Replacements in an antibody Fv modelled against a phage tail protein

Target, phage tail protein: MSNTYKTISGDMWDSIAFKALGGERYTDRLIKANLQYRETVIFPAGVVLELPAIEPEISAALPPWKEAGNE

Starting Fv (heavy chain H: and light chain L:, each numbered sequentially): VH: QVQLQQSGPELVRPGVSVKISCKGSGHGFSESNIHWVRQSHVKSLEWIGVIVVLSGLINYNQRFKGKATMTVDKSSSTAYLELARLTSEDSAIYYCSREDLETLANLAYWGQGTTLTVSS VL: DIMLTQSPLSLPVSLGDQASISCRSSQGLVDIFGNTYLEWYLQKPGQSPKLLIYKASNRFSGVPDRFSGSGSGTDFILKISRVEAEDLGVYYCFQSFDSPETFGGGTKLEIK

Modelled complex:
Amino acid sequence: MSNTYKTISGDMWDSIAFKALGGERYTDRLIKANLQYRETVIFPAGVVLELPAIEPEISAALPPWKEAGNE
Amino acid sequence: QVQLQQSGPELVRPGVSVKISCKGSGHGFSESNIHWVRQSHVKSLEWIGVIVVLSGLINYNQRFKGKATMTVDKSSSTAYLELARLTSEDSAIYYCSREDLETLANLAYWGQGTTLTVSS
Amino acid sequence: DIMLTQSPLSLPVSLGDQASISCRSSQGLVDIFGNTYLEWYLQKPGQSPKLLIYKASNRFSGVPDRFSGSGSGTDFILKISRVEAEDLGVYYCFQSFDSPETFGGGTKLEIK
Repeated sequence: MSNTYKTISGDMWDSIAFKALGGERYTDRLIKANLQYRETVIFPAGVVLELPAIEPEISAALPPWKEAGNE
Repeated sequence: QVQLQQSGPELVRPGVSVKISCKGSGHGFSESNIHWVRQSHVKSLEWIGVIVVLSGLINYNQRFKGKATMTVDKSSSTAYLELARLTSEDSAIYYCSREDLETLANLAYWGQGTTLTVSS
Repeated sequence: DIMLTQSPLSLPVSLGDQASISCRSSQGLVDIFGNTYLEWYLQKPGQSPKLLIYKASNRFSGVPDRFSGSGSGTDFILKISRVEAEDLGVYYCFQSFDSPETFGGGTKLEIK
């Protein structure tokens, strides 16, 4: 299980939280795990971030049977 | 309107250092990342690295570590590229560039270029 | 490092022709949302490069609609539907997916 995310040019905190953690609601947890970068608005490529542990049902991801046409 | 204005051409001897400036005007300099790119007569475009203006975070292309030093002065909206221990292989045109903040298109705005000639 | 290989190196055309320029990446440039981190630039003689296409297929502001970008996986194409004199110069592809960010070697579009 990967504990890291390498940024792509143009990444922002909320888009990374959505991509790597399953929801923008996890943005604060992501920042807390990477406080040395907290002032960054737009990431360049190649920055390695630590990923906090997130349980699947706490993420914004839907169960497989709900992905068709629901939030 | 976004503009990047670079310092003028440099003709220098081998072994010295040079510092090239890139002054931004218009909106968004402090929120942006400033890239440096070089172009030699032999080679196409090479990416040197990027500096995040707001935080000072820097990512160098490994090929330019020890050669290039990037800094930024937020109060004057100016980024700098210093090149050390120059040789004829460093003769090139050096560009600064930044992204478009609305689309996040990379390298959307470019300075006019600074020609560096290192005499043999 | 991600290597970008452009072809052809030189593309002679007559005005009004269609032109196609290829860029092949040594690895995929797509994130999990389907965004493709490939840009195209034109550099006219004596000028800085100018952005034409971002995210593989989107024209940047002010770019004529005769320019189009496409591609899948690792293979990308820039097309010019009717070449005009102002389109002559060297075309570069560029990837911003991983560090170091890298350029293709360039394709010179020139008159026959």

Nothing was measured at the bench, and all structures and outcomes here are computed predictions.

The first mutant changed H:asparagine 33 to aspartate in CDR-H1, and predicted binding was greatly reduced. H:Asn33 had made a hydrogen bond to the backbone of target Ile42, whereas the mutant could not be placed on the target reliably. Aspartate keeps the shape but lacks the amide donor and adds a charge, probably a poor trade beside this nonpolar loop.

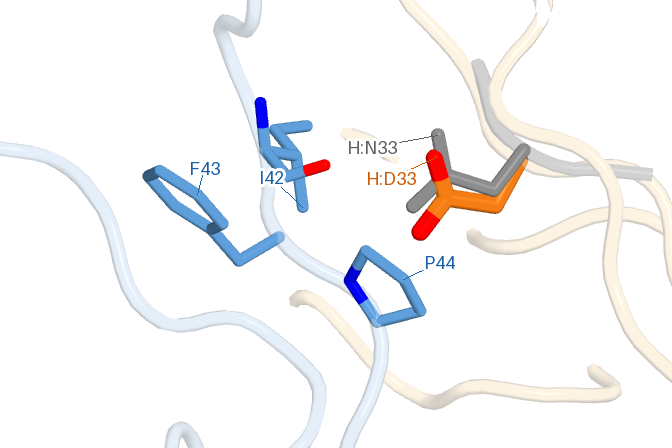
H:Asn33 to Asp, overlaid on the earlier pose near target Ile42, Phe43 and Pro44, with the old side chain gray, the new one orange and the target blue. Dashes in these pictures mark polar contacts in a single prediction; only those that persist from model to model count as bonds in the text.

L:aspartate 31 to leucine and L:phenylalanine 33 to leucine in CDR-L1 were combined with L:phenylalanine 97 to glycine in CDR-L3. The calculation strongly disfavored the set. L:Asp31 had formed a salt bridge with target Lys19, L:Phe33 had rested against Phe18 and Lys19 in the target helix, and L:Phe97 had covered Ile8. No dependable complex emerged. Losing either the charge or the cover over Ile8 could have been responsible.

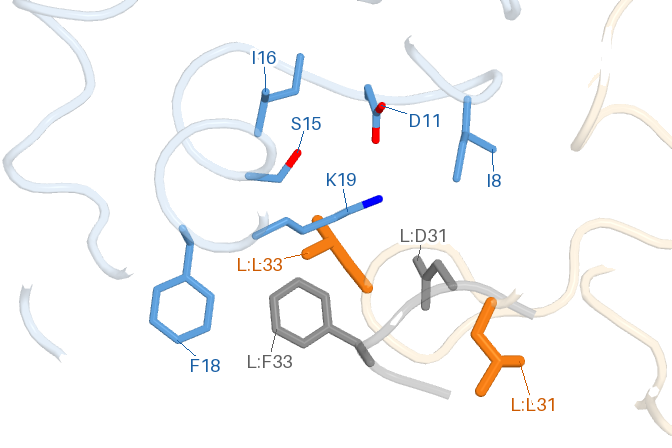
L:Phe33 to Leu and L:Asp31 to Leu, overlaid on the earlier pose near target Ile8, Phe18 and Lys19.

Next came H:serine 55 to histidine and H:leucine 57 to isoleucine in CDR-H2, with L:phenylalanine 97 to leucine. This mutant was far inferior by the score, and its binding mode was uncertain. The original residues had met target Glu39, Tyr37 and Val47, and Ile8, respectively. Added bulk at H:55, altered branching at H:57 and the missing ring at L:97 were all possible causes.

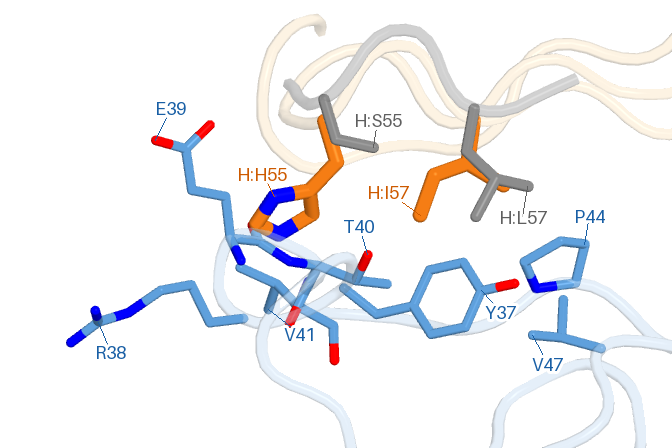
H:Leu57 to Ile and H:Ser55 to His, overlaid on the earlier pose near target Tyr37, Glu39 and Val47.

With H:leucine 104 to histidine in CDR-H3, the modelled interface deteriorated sharply. The leucine had only grazed target Gly10, Met12 and Ile42, yet the histidine left no credible pose. Such light contact hardly explained the result, although a rigid, polar ring may fit badly among these nonpolar neighbours.

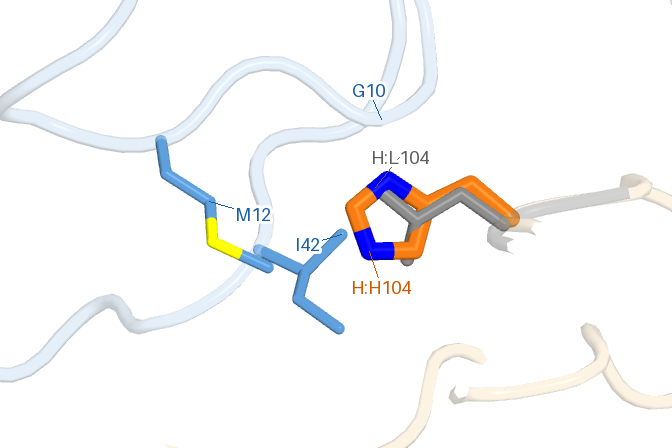
H:Leu104 to His, overlaid on the earlier pose near target Gly10, Met12 and Ile42.

Replacement of H:asparagine 106 to alanine, also in CDR-H3, was expected to enhance affinity. The asparagine had hydrogen bonded to target Ser9, which the alanine merely brushed. That bond was evidently dispensable, and a smaller side chain may have eased the approach of the target loop. This mutant succeeded the starting Fv as the working design.

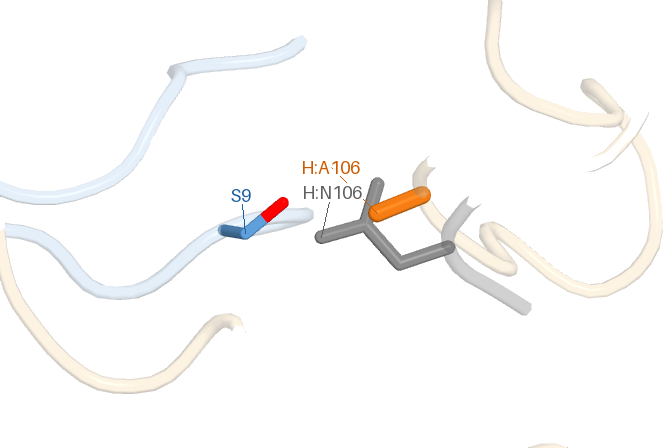
H:Asn106 to Ala beside target Ser9.

For L:phenylalanine 33 to tyrosine, predicted binding was essentially unchanged. Both rings lay against target Phe18 and Lys19, so the added hydroxyl seemed to offer nothing. The working design kept phenylalanine.

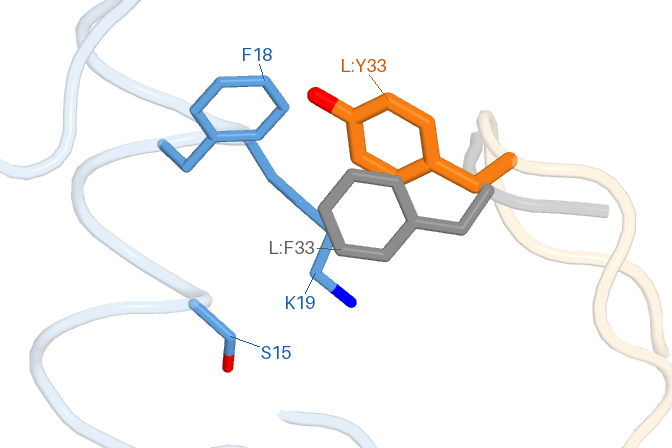
L:Phe33 to Tyr beside target Ser15, Phe18 and Lys19.

The following mutant carried H:serine 55 to glycine, L:isoleucine 32 to serine in CDR-L1, and L:phenylalanine 97 to tyrosine. It was favored by the calculation. In the working design, H:Ser55 had touched target Glu39 and hydrogen bonded to Thr40, while glycine kept only a faint contact with Glu39. L:Ser32 likewise gave up most of the isoleucine's contact with Lys19, and H:Leu54 lost its packing against Val41. L:Tyr97 still covered Ile8. These contacts did not account for the gain, which could not be assigned to any one replacement. All three were carried forward.

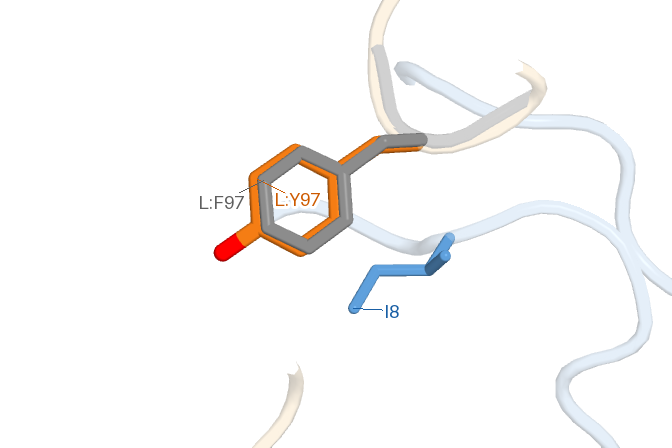
L:Phe97 to Tyr beside target Ile8.

L:aspartate 31 to asparagine, made alone, was expected to reduce affinity severely. In place of a complex with a salt bridge to target Lys19, there was no trustworthy arrangement of the partners. Because asparagine is almost the same size but neutral, the result pointed to the negative charge as the important feature.

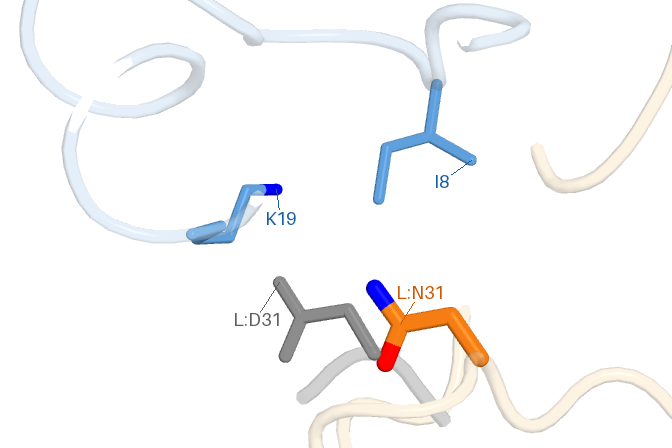
L:Asp31 to Asn near target Ile8 and Lys19.

H:leucine 57 to asparagine, L:aspartate 31 to glycine and, in CDR-L3, L:serine 99 to phenylalanine were then made together. Predicted binding fell steeply, and the pose was unresolved. The mutant removed the Lys19 salt bridge partner, put a polar amide where leucine had met target Tyr37 and Val47, and introduced a large ring where serine had skimmed Ala45 and Gly46. Given the preceding mutant, the lost charge might have been enough, so little could be concluded about the other two sites.

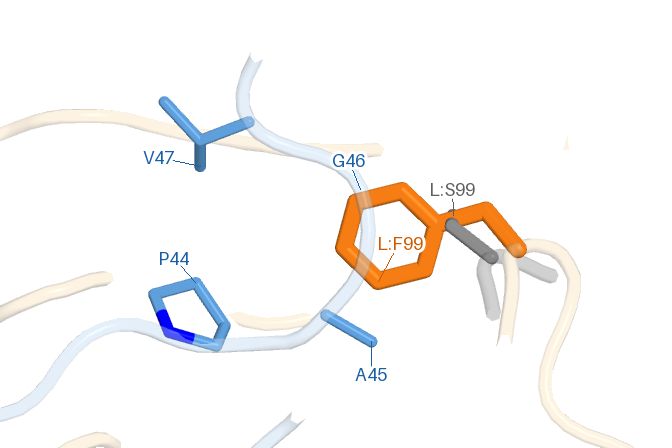
L:Ser99 to Phe, overlaid on the earlier pose near target Pro44, Ala45, Gly46 and Val47.

On changing L:phenylalanine 33 to isoleucine, the modelled interface improved. Isoleucine contacted the same target residues, Phe18 and Lys19. Since tyrosine had made no difference, the site apparently accepted rings without needing one, and a compact branched side chain may have fitted the helix surface more closely. L:Ile33 entered the working design.

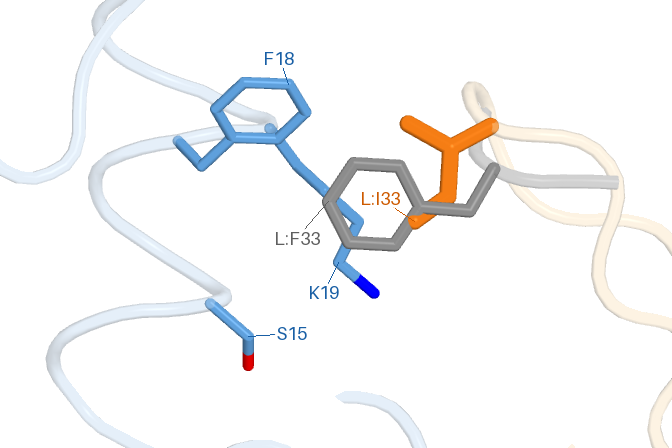
L:Phe33 to Ile beside target Ser15, Phe18 and Lys19.

L:valine 30 to leucine, in CDR-L1, scored about level with the working design. Neither residue made lasting contact with the target, which was consistent with the lack of effect. Valine was retained.

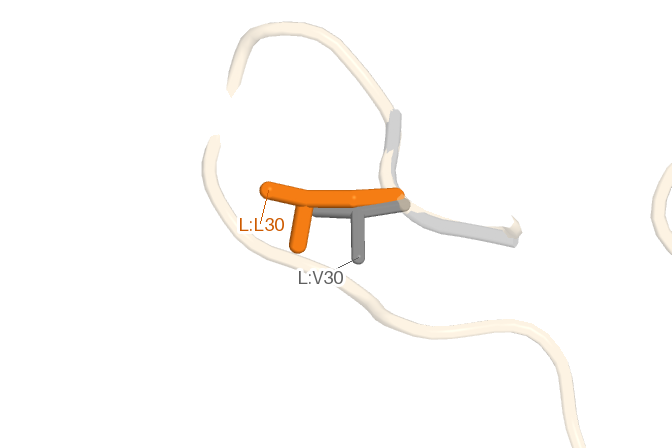
L:Val30 to Leu, with no target residue near enough to draw.

The calculation was similarly indifferent to H:isoleucine 58 to lysine in CDR-H2. Although it lay next to the contacting H:Leu57, this position did not engage the target steadily with either side chain, and the new charge found no partner there. The mutant was not adopted.

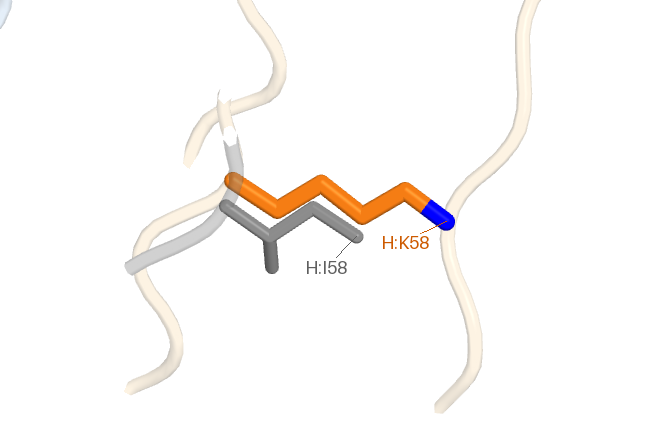
H:Ile58 to Lys, with no target residue near enough to draw.

H:isoleucine 58 to lysine was then joined by H:asparagine 59 to glutamine in CDR-H2 and H:glutamate 99 to leucine in CDR-H3. The combination was superior by the score. H:Asn59 had hydrogen bonded to the backbone of target Ala45. The longer glutamine bonded to the backbone of both Ala45 and Gly46 and leaned against Pro44 and Val47. H:Leu99 met Ile42 as the glutamate had, but without setting a charge against a hydrophobic side chain. Elsewhere, H:Leu57 gained contact with Pro44 and H:Leu104 lost contact with Ile42. H:Lys58 stayed clear of the target and had been neutral alone, so the gain probably came from H:59, H:99 or both. The working design took all three.

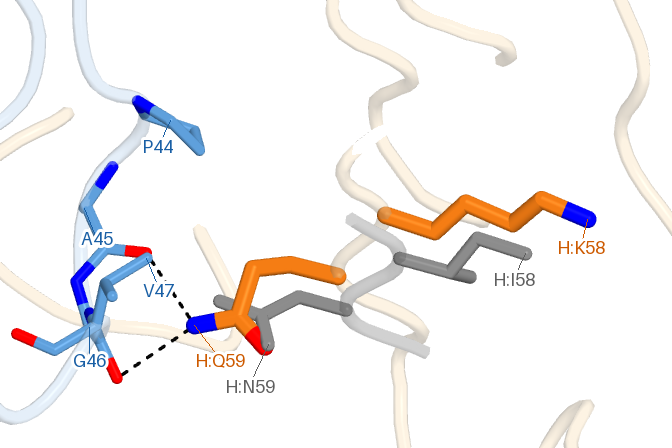
H:Asn59 to Gln and H:Ile58 to Lys, with target Pro44, Ala45, Gly46 and Val47.

Another mutant combined L:aspartate 31 to glutamate with L:aspartate 98 to threonine and L:glutamate 101 to lysine, the latter two in CDR-L3. It was heavily disfavored, and no convincing complex was obtained. The aspartates had formed salt bridges with target Lys19 and Lys6, respectively, and L:Glu101 had lain against Ala45. The replacements lengthened one acid, removed another and reversed the charge of the third. A less acidic light chain plausibly suited the target lysines poorly, but the individual effects were not separated.

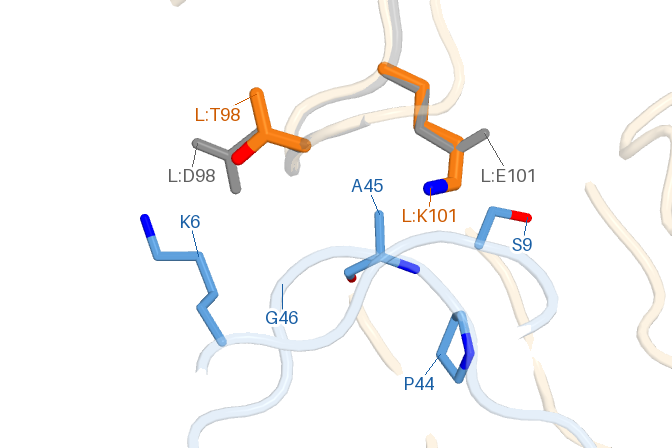
L:Asp98 to Thr and L:Glu101 to Lys, overlaid on the earlier pose near target Lys6, Ser9 and Ala45.

H:glutamine 59 to valine left predicted binding about the same. Valine lost the backbone hydrogen bonds to target Ala45 and Gly46 and only lightly touched Pro44, Ala45 and Val47, while H:Leu57 picked up contact with Phe43. Either that contact compensated, or the glutamine's bonds mattered less than they appeared to. H:Gln59 was kept.

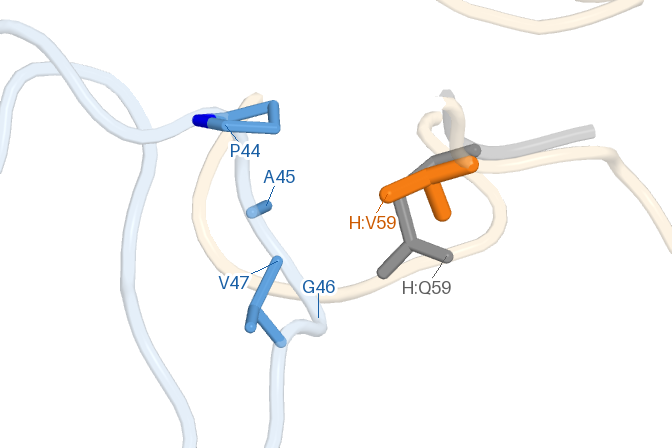
H:Gln59 to Val beside target Pro44, Ala45, Gly46 and Val47.

The best design overall carried H:Gly55, H:Lys58, H:Gln59, H:Leu99, H:Ala106, L:Ser32, L:Ile33 and L:Tyr97. It was far superior to the starting Fv by the score, and its interface was predicted with confidence.

Final sequence: VH: QVQLQQSGPELVRPGVSVKISCKGSGHGFSESNIHWVRQSHVKSLEWIGVIVVLGGLKQYNQRFKGKATMTVDKSSSTAYLELARLTSEDSAIYYCSRLDLETLAALAYWGQGTTLTVSS VL: DIMLTQSPLSLPVSLGDQASISCRSSQGLVDSIGNTYLEWYLQKPGQSPKLLIYKASNRFSGVPDRFSGSGSGTDFILKISRVEAEDLGVYYCFQSYDSPETFGGGTKLEIK

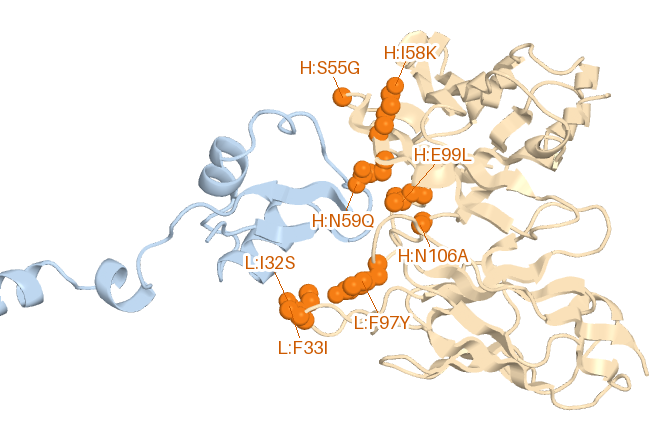
The whole final complex, with the target pale blue, the Fv pale orange and side chains that differ from the start as orange spheres.

Taken together, the predictions favored a largely nonpolar heavy chain surface against the target stretch from Tyr37 to Val47. H:Val50, H:Val52 and H:Leu57 surrounded Pro44, H:Leu54 was back against Val41 in the final model, and H:Leu99 met Ile42, while H:Leu104 lay against Gly10 and Met12. The neutral amide of H:Asn33 suited the Ile42 backbone, H:59 accepted glutamine or valine, and alanine was preferred to asparagine at H:106.

On the light chain, the predictions favored aspartate at L:31 opposite target Lys19 and isoleucine at L:33 against Phe18 and Lys19. The final model also paired L:Asp98 with Lys6, joined the backbones of L:Ser96 and target Ser9, and covered Ile8 with L:Tyr37 and L:Tyr97, although none of these was tested alone. The clearest things to avoid were aspartate at H:33, histidine at H:104 and loss of the charge at L:31. Mutants that removed the ring at L:97 or the acids at L:98 and L:101 also fared badly, but always alongside other replacements.